Scientist: What makes this site hard to bind? The target is holo-[acyl-carrier-protein] synthase from Nocardia, the enzyme that attaches the phosphopantetheine arm to acyl carrier protein. Its sequence reads: MTAAHVGVDLVFQPEFEQVVARHGQRFLHRVFTDTERAYCAAQGAAGPASLAARFAAKEATFKALASAVPTLRWREIETVSRDDGRPVLRLHEHTRAAALAHGCVGSSISLSHDGDYAIAMVALHFTTPIDPL

Colleague: The site mixes two kinds of surface. F16, V19, F27, F55, F62 and W74 offer greasy patches that want nonpolar partners. Around them sit the positive charges of R22, R26, R30, K63 and R73, and the negative charges of D9, E15 and E59. A binder has to bury the grease without stranding the charges.

Scientist: And the binder we begin from is a 74-residue helical protein: SERRERIRRKFDRLAELIRKGPRSPEERAEYERLKRELEEADPLFAADIYSMERNGPDEFRALLEDALDAADEQ

Computed backbone of the complex, before any changes:
């Protein structure tokens, strides 16, 4: 039996795209994994929205981690798309270790974008509730 | 290190300005200068600043201190 820790994040694409344009490829390499960048580049016109959604996923994941992880390490929170398009969340290194140490056993993620907004919703499954009733 | 402490102090000041909502011309100039200096030091900090601006500095402030360790390792 697990308890869900939920995080949600909404990104205004034009503002995020200005950050990307201002800082260029160095920013993208410091924030996103090779897999994330390759996937988004392959999306053509939907690439910027896909990138914004992945940025939202990193923030949403961090919110769902709450006090379990004190450090947001951008590249350690990765969204991978399966062949059917379904997003899967992967945690790496320090973020993964801290999540596991606090009882995280799984995750669920959903992404969407519409108009100028991209959104990510993340549920992390923990063995203990954060806020007991 | 002295560089690390200087960066942390800049982030702390940015957080303060975000929290109070910068309104004076001097505070706006200070904000933009600090932001530019941090982003020039490492483009990773652009993500941290952007996130802090959108989500509020209280939730993300403690993470900036630990994010400095991650940035130095990259």
């Amino acid at each position: 039996m697990t308890a869900a820790h939920v995080g949600v994040d909404l990104v205004f694409q034009p503002e995020f795209e200005q950050v990307v344009a201002r800082h260029g490829q160095r920013f993208l390499h410091r924030v996103f994994t090779d897999t994330e960048r390759a996937y988004c580049a392959a999306q053509g016109a939907a690439g910027p929205a896909s990138l914004a959604a992945r940025f939202a996923a990193k923030e949403a994941t961090f919110k769902a981690l709450a006090s379990a992880v004190p450090t947001l390490r951008w590249r350690e929170i990765e969204t991978v798309s399966r062949d059917d398009g379904r997003p899967v969340l992967r945690l790496h290194e320090h973020t993964r270790a801290a999540a596991l140490a606090h009882g995280c056993v799984g995750s669920s993620i959903s992404l969407s974008h519409d108009g100028d907004y991209a959104i990510a919703m993340v549920a992390l499954h923990f063995t203990t509730p954060i806020d007991p009733l | 290190s002295e560089r690390r402490e200087r960066i942390r102090r800049k982030f702390d000041r940015l957080a303060e300005l975000i929290r109070k909502g910068p309104r004076s011309p001097e505070e706006r100039a200070e904000y933009e200068r600090l932001k530019r200096e941090l982003e020039e030091a490492d483009p990773l900090f652009a993500a941290d600043i952007y996130s802090m601006e959108r989500n509020g500095p209280d939730e993300f402030r403690a993470l900036l201190e630990d994010a400095l360790d991650a940035a130095d390792e990259q």

Colleague: Its helix 3 lies over much of the greasy surface: A47 meets F27, F55 and W74, while Y50 sits against E15, F16, V19 and F55. D42, just before that helix, forms a salt bridge with R30, and helix 4 runs past F62 and the loop from V69 to R73. Keep in mind that the structures and every effect on binding come from a prediction model's scoring of the interface, not from measurement.

Scientist: Take P to F at position 43, at the start of helix 3, with L to A at position 63 in helix 4. True or false: this variant is predicted to bind less tightly than the starting design?

Colleague: True; it is predicted to bind far less tightly, so the starting design remains the best design so far. P43 lies against R26, and L63 makes only slight contact with P70, T71 and L72. With both substitutions, the model no longer places the binder reliably. Phenylalanine's extra bulk at position 43 may be hard to fit, but the pair can't be separated.

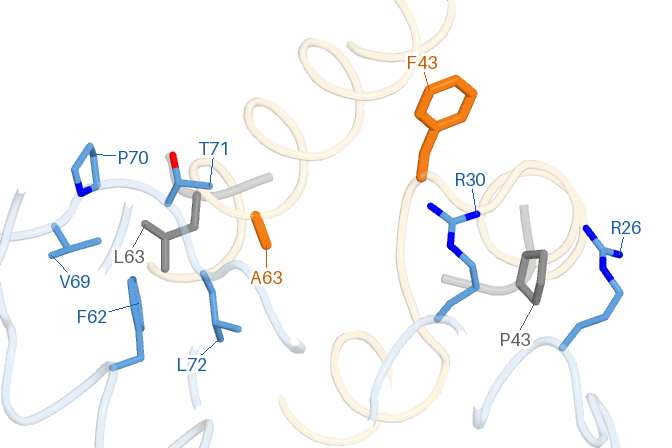
P to F at position 43 and L to A at position 63, laid onto the earlier design's pose near the target's R26, R30, F62 and V69 to L72; old side chains are gray, new ones orange and target residues blue. The close-ups each come from a single predicted structure, whose polar contacts are dashed; only those that persist from model to model count as bonds in the text.

Scientist: Next, E to Y at position 39, in helix 2, and A to Y at position 71, in helix 4. Could you give me your best estimate of whether they strengthen, weaken or preserve binding?

Colleague: They weaken it, by a large predicted margin, and neither is kept. E39 rests against H23, and A71 makes a hydrogen bond from its backbone to R30. No dependable placement survives the double substitution. Two bulky rings may crowd a surface that had held a slimmer side chain and a very small one.

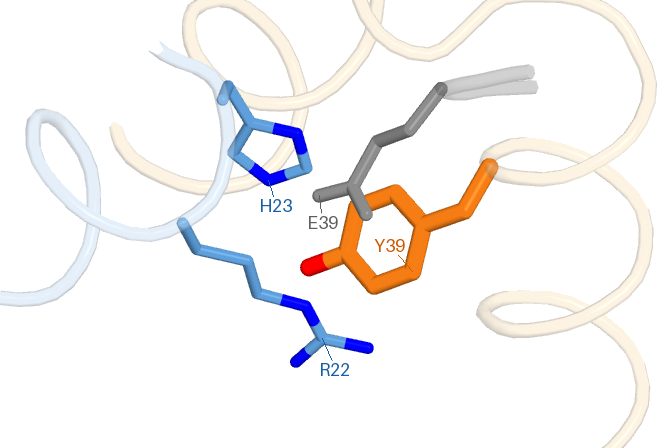
Close-up of E to Y at position 39, with the target's R22 and H23.

Scientist: Tell me what A to I at position 46, in helix 3, and A to G at position 70, in helix 4, do to affinity.

Colleague: They lower it greatly, by prediction, and the best design so far is unchanged. A46 nestles against H23 and F27, while A70 touches R73. Once more the predicted pose becomes unreliable. Isoleucine is much larger than alanine, so crowding at position 46 is a plausible cause, though the glycine may contribute.

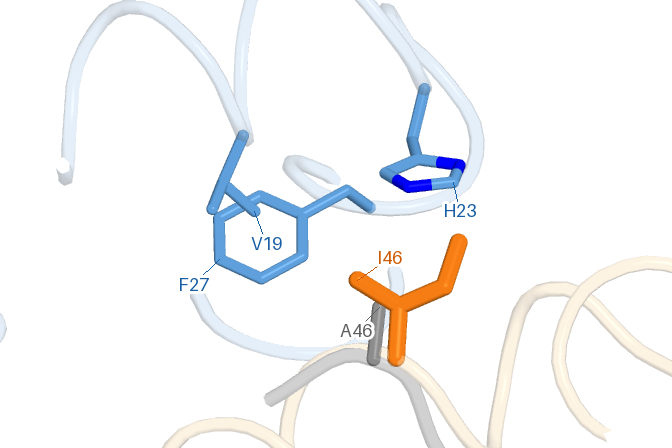
Close-up of A to I at position 46, with the target's V19, H23 and F27.

Scientist: Now D to L at position 48, in helix 3, paired with A to P at position 62, in helix 4. True or false: the model expects weaker binding than the best design so far?

Colleague: False; it predicts much tighter binding, and both substitutions carry forward. D48 had a hydrogen bond to W74, which L48 replaces with light contact. A62 only grazed P70, whereas P62 lies against L72 and shares a backbone-to-backbone hydrogen bond with it. D42 also gains a salt bridge with R26, although N55 loses its hydrogen bond to the target's E59. The added nonpolar surface probably suits W74 and L72, but we can't say which substitution matters more.

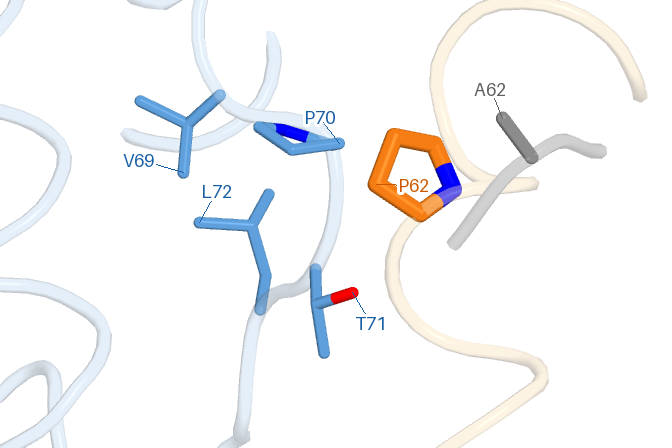
A to P at position 62, with the old binder laid onto the new pose, beside the target's V69, P70, T71 and L72.

Scientist: From that new best, consider D to E at position 12, in helix 1, and N to I at position 55, in helix 3. What is your best estimate: stronger, weaker or preserved?

Colleague: Weaker, by this prediction, so the design with L48 and P62 stays in front. Position 12 has no steady contact with the target before or after. N55 hydrogen-bonds to K63 and lies against it; I55 loses both contacts. D42 also gives up its salt bridge with R26. Isoleucine can't replace asparagine's side-chain hydrogen bond, which likely hurts beside a charged lysine.

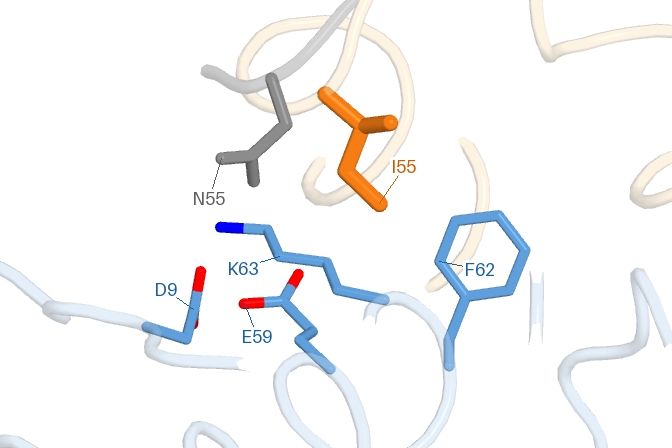
Close-up of N to I at position 55, with the target's D9, E59, F62 and K63.

Scientist: What if N to I at position 55 comes instead with R to E at position 61, in helix 4? Tell me what that does to affinity.

Colleague: It lowers it, and the predicted drop is large; nothing carries forward. This time I55 does touch the target's E59 and K63, but without N55's hydrogen bond to K63. Position 61 makes no steady contact either way. Nearby, P62 loses its backbone hydrogen bond with L72. Loss of polarity at position 55 could again contribute, while the role of E61 is unclear.

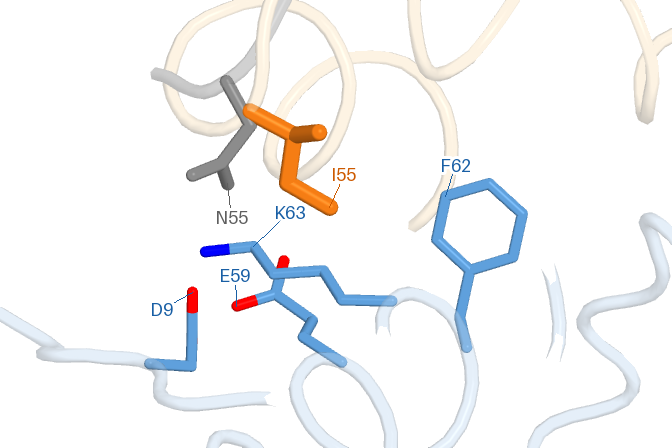
Close-up of N to I at position 55 in the variant that also carries R to E at position 61, with the target's D9, E59, F62 and K63.

Scientist: Consider A to S at position 47, in the middle of helix 3, and D to E at position 69, in helix 4. True or false: predicted binding is weaker than for the best design so far?

Colleague: True, and by a wide predicted margin, so that design stands. A47 sits among F27, F55 and W74, and D69 forms a salt bridge with R73. The variant has no trustworthy pose. Serine puts a polar hydroxyl among three aromatic residues, a likely cost, though the longer acid at position 69 may also matter.

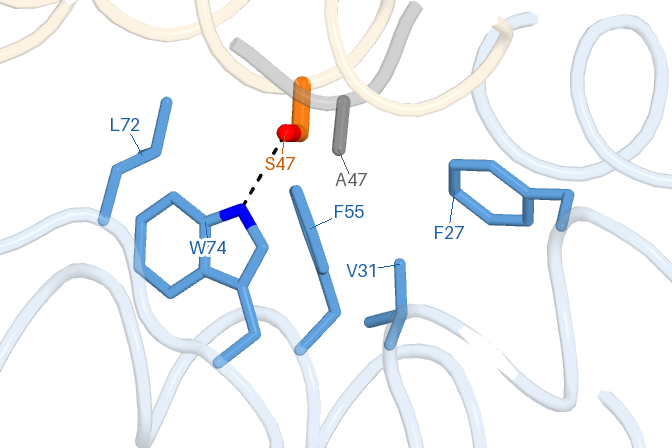
Close-up of A to S at position 47, with the target's F27, V31, F55, L72 and W74.

Scientist: How about L to F at position 44, in helix 3, and A to E at position 70, in helix 4? Does your best estimate have them strengthening, weakening or preserving binding?

Colleague: Weakening it, with a large predicted loss, so both are dropped. F44 still meets R30 and W74, as L44 does. E70 even gains salt bridges with R30 and R73, where A70 made only slight contact with R30. Elsewhere, S51 loses contact with the target's E59, and P62 loses its backbone hydrogen bond with L72. The contacts at the two changed positions don't explain so large a drop.

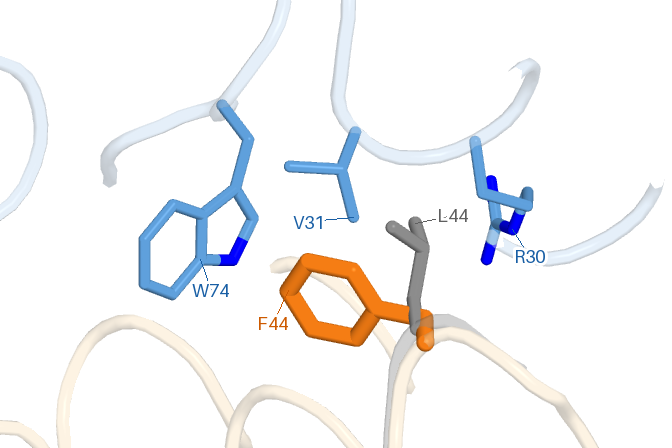
Close-up of L to F at position 44, with the target's R30, V31 and W74.

Scientist: Tell me what E to M at position 39, in helix 2, and Y to F at position 50, in helix 3, do to affinity.

Colleague: They leave it about unchanged, by prediction, so the best design so far keeps E39 and Y50. M39 still rests on H23. F50 keeps Y50's contacts with E15, F16, V19 and F55, and adds V11. The aromatic ring probably does most of the work at position 50, since removing the hydroxyl costs no listed contact.

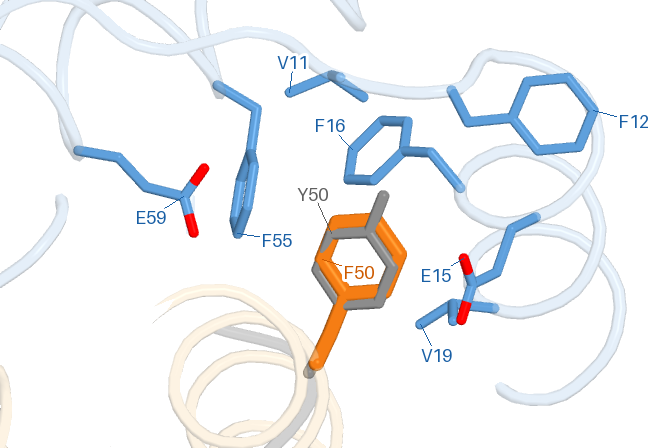
Close-up of Y to F at position 50, with the target's V11, F12, E15, F16, V19, F55 and E59.

Scientist: Now two neighbors at the start of helix 4: E to P at position 59 and F to I at position 60. True or false: the prediction is for weaker binding?

Colleague: False; binding is predicted to be tighter, a plain gain, and both substitutions are kept. The binder's E59 made slight contact with K63, and P59 slightly touches F62 as well. F60 reached the target's E59, F62 and K63, whereas I60 keeps only F62. N55 regains a hydrogen bond to the target's E59, and A70 now meets R30. Isoleucine still offers F62 a nonpolar partner, but these contacts don't clearly account for the gain.

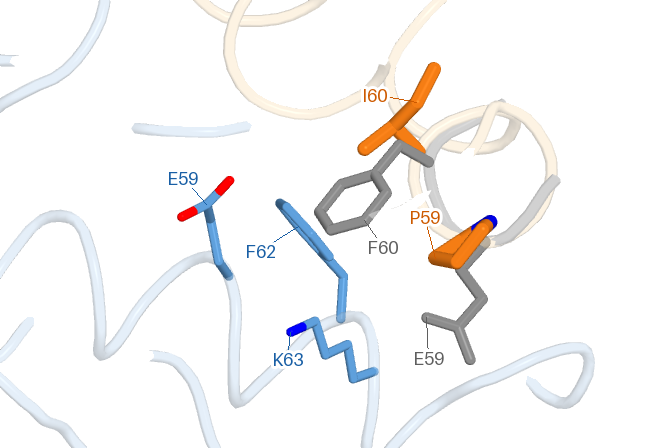
Close-up of E to P at position 59 and F to I at position 60, with the target's E59, F62 and K63.

Scientist: With P59 and I60 in place, revisit D to E at position 12 and N to I at position 55. Does your best estimate change in this background?

Colleague: No, it is still weaker binding, by prediction, and the best design so far holds. N55 now has hydrogen bonds to both the target's E59 and K63; I55 keeps only contact with K63. R54 switches its salt bridge from E15 to D9 and the target's E59, which doesn't rescue the variant. The likely cost is again a nonpolar side chain between charged neighbors, with position 12 still away from the interface.

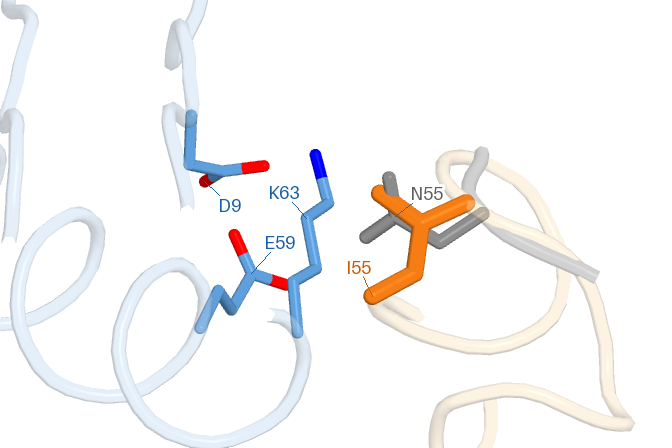
Close-up of N to I at position 55 in the later background, with the target's D9, E59 and K63.

Scientist: Tell me what E to K at position 39, in helix 2, and L to K at position 63, in helix 4, do to affinity.

Colleague: They lower it sharply, by prediction, and neither is adopted. In the current best, E39 pairs with R22 and touches H23, while L63 lies against F62, L72, R73 and W74. With two lysines, the predicted placement is no longer dependable. Both put positive charge near arginines, and K63 in the binder also replaces a greasy contact, so either could be responsible.

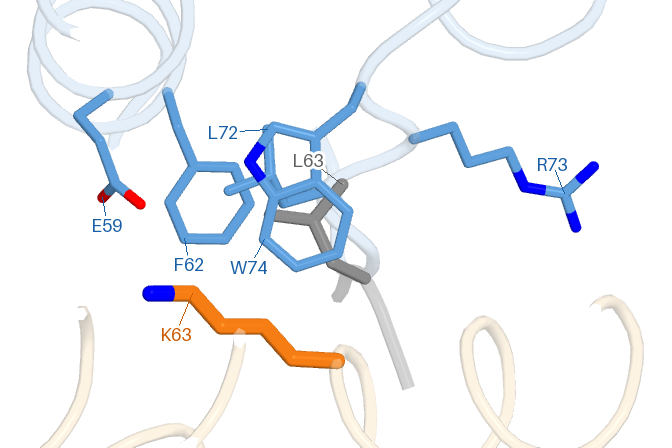
Close-up of L to K at position 63, with the target's E59, F62, L72, R73 and W74.

Scientist: Suppose E to K at position 39 comes with A to G at position 70 instead. True or false: it is predicted to bind less tightly than the best design so far?

Colleague: True, it is predicted to bind less tightly, though this pose holds together. K39 keeps H23 but loses the salt bridge with R22. G70 has less contact with R30 than A70 does. D66 picks up a salt bridge with R30 as E73 loses one. Lysine's charge probably sits poorly near R22, but the glycine may share the blame. The best design so far stays.

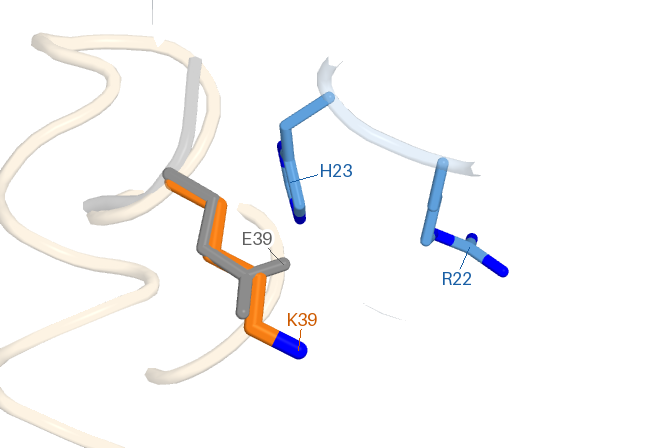
Close-up of E to K at position 39, with the target's R22 and H23.

Scientist: Then D to S at position 42, in the loop before helix 3, and P to A at position 43, right beside it. Do you estimate stronger, weaker or preserved binding?

Colleague: Much weaker, by this prediction, so both are left out. D42 forms salt bridges with R26 and R30, and S42 has no steady contact with the target. A43 keeps P43's contacts with R26 and F27. Serine has no charge to offer two arginines, which makes position 42 the likelier source of the loss, though not a proven one.

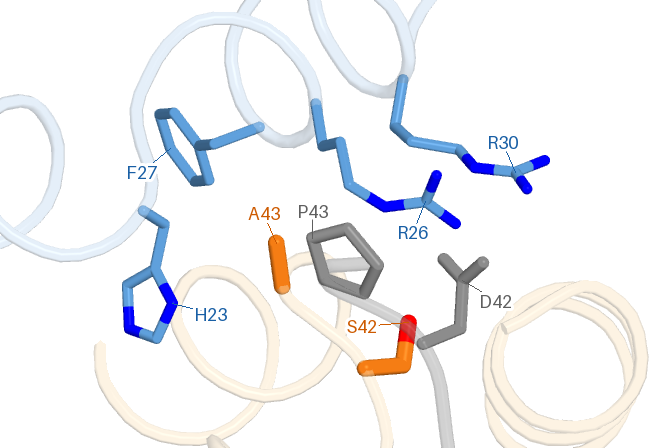
Close-up of D to S at position 42 and P to A at position 43, with the target's H23, R26, F27 and R30.

Scientist: Tell me what L to A at position 44 and S to N at position 51, both in helix 3, do to affinity.

Colleague: They lower it, again by a large predicted amount, and the best design so far is untouched. A44 still meets R30 but loses W74. N51 keeps the hydrogen bond to the target's E59 that S51 makes, and lies against that residue too. N55, however, loses its contacts with E59 and K63. Alanine is probably too short to cover W74 as leucine does, but the larger residue at position 51 can't be ruled out.

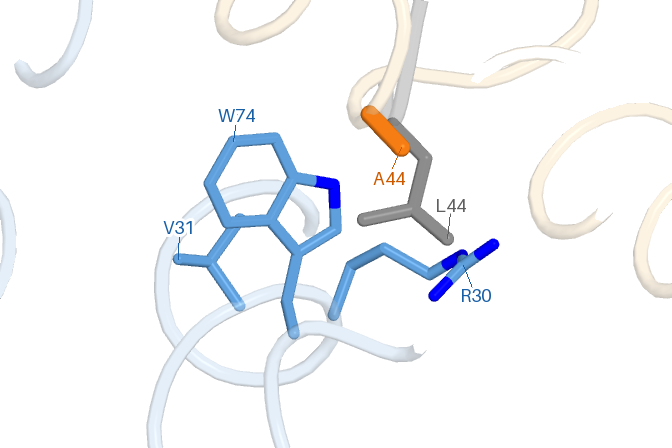
Close-up of L to A at position 44, with the target's R30, V31 and W74.

Scientist: Last, Y to F at position 50 returns, now with L to G at position 63 in helix 4. True or false: the variant is predicted to bind less tightly?

Colleague: True, and far less tightly, by prediction; neither is carried forward. F50 again keeps Y50's contacts and adds V11. G63 retains only slight contact with T71 and L72, losing F62, R73 and W74. Glycine has no side chain to cover that greasy surface, so position 63 is the likelier problem, given that F50 came with little change beside M39.

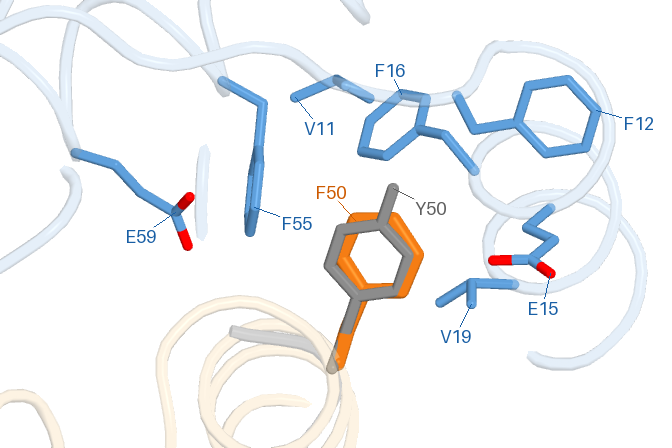
Close-up of Y to F at position 50 in the variant that also carries L to G at position 63, with the target's V11, F12, E15, F16, V19, F55 and E59.

Scientist: So which design finishes as the overall best?

Colleague: The one carrying L48, P59, I60 and P62, which is predicted to bind far better than the starting design. Its sequence is: SERRERIRRKFDRLAELIRKGPRSPEERAEYERLKRELEEADPLFAALIYSMERNGPDPIRPLLEDALDAADEQ

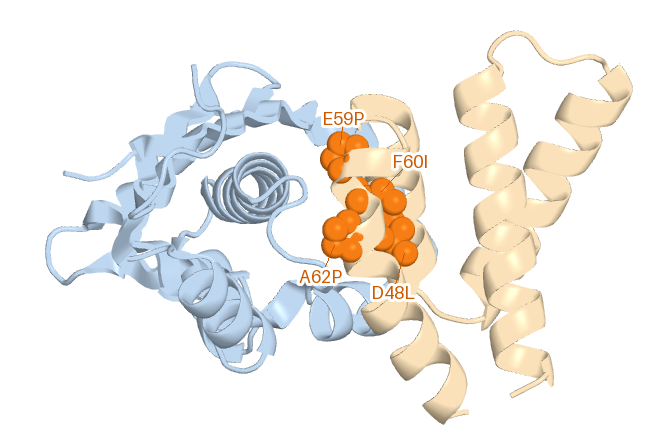
The whole final complex, with the target in pale blue, the binder in pale orange and the side chains that differ from the start as orange spheres.

Scientist: What does this target want from a binder, then?

Colleague: The predictions favor a greasy core on helix 3. Positions 46 and 47 look best as alanine, since the variants with isoleucine and serine there lose their pose. Position 44 favors leucine against R30 and W74, and position 50 an aromatic ring, with tyrosine and phenylalanine looking similar. On helix 4, leucine at position 63 looks important: alanine, lysine and glycine each appear in much weaker variants, though always with a second substitution.

Scientist: And the charged rim?

Colleague: There the predictions favor acids facing arginines: D42 toward R26 and R30, D66 and D69 toward R73, and E73 toward R30. Position 39 tolerates methionine, but both lysine variants do worse. N55 should stay polar between the target's E59 and K63, because all three variants with isoleucine there are weaker. L48 with P62, and P59 with I60, are favored as pairs, their separate shares unknown.

Scientist: What should a designer avoid?

Colleague: By these predictions, avoid polar groups among F27, F55 and W74, added bulk where helix 3 fits closely, and positive charge facing the arginines. Don't count on extra salt bridges either: E70 gains two, yet its variant is predicted to be much weaker.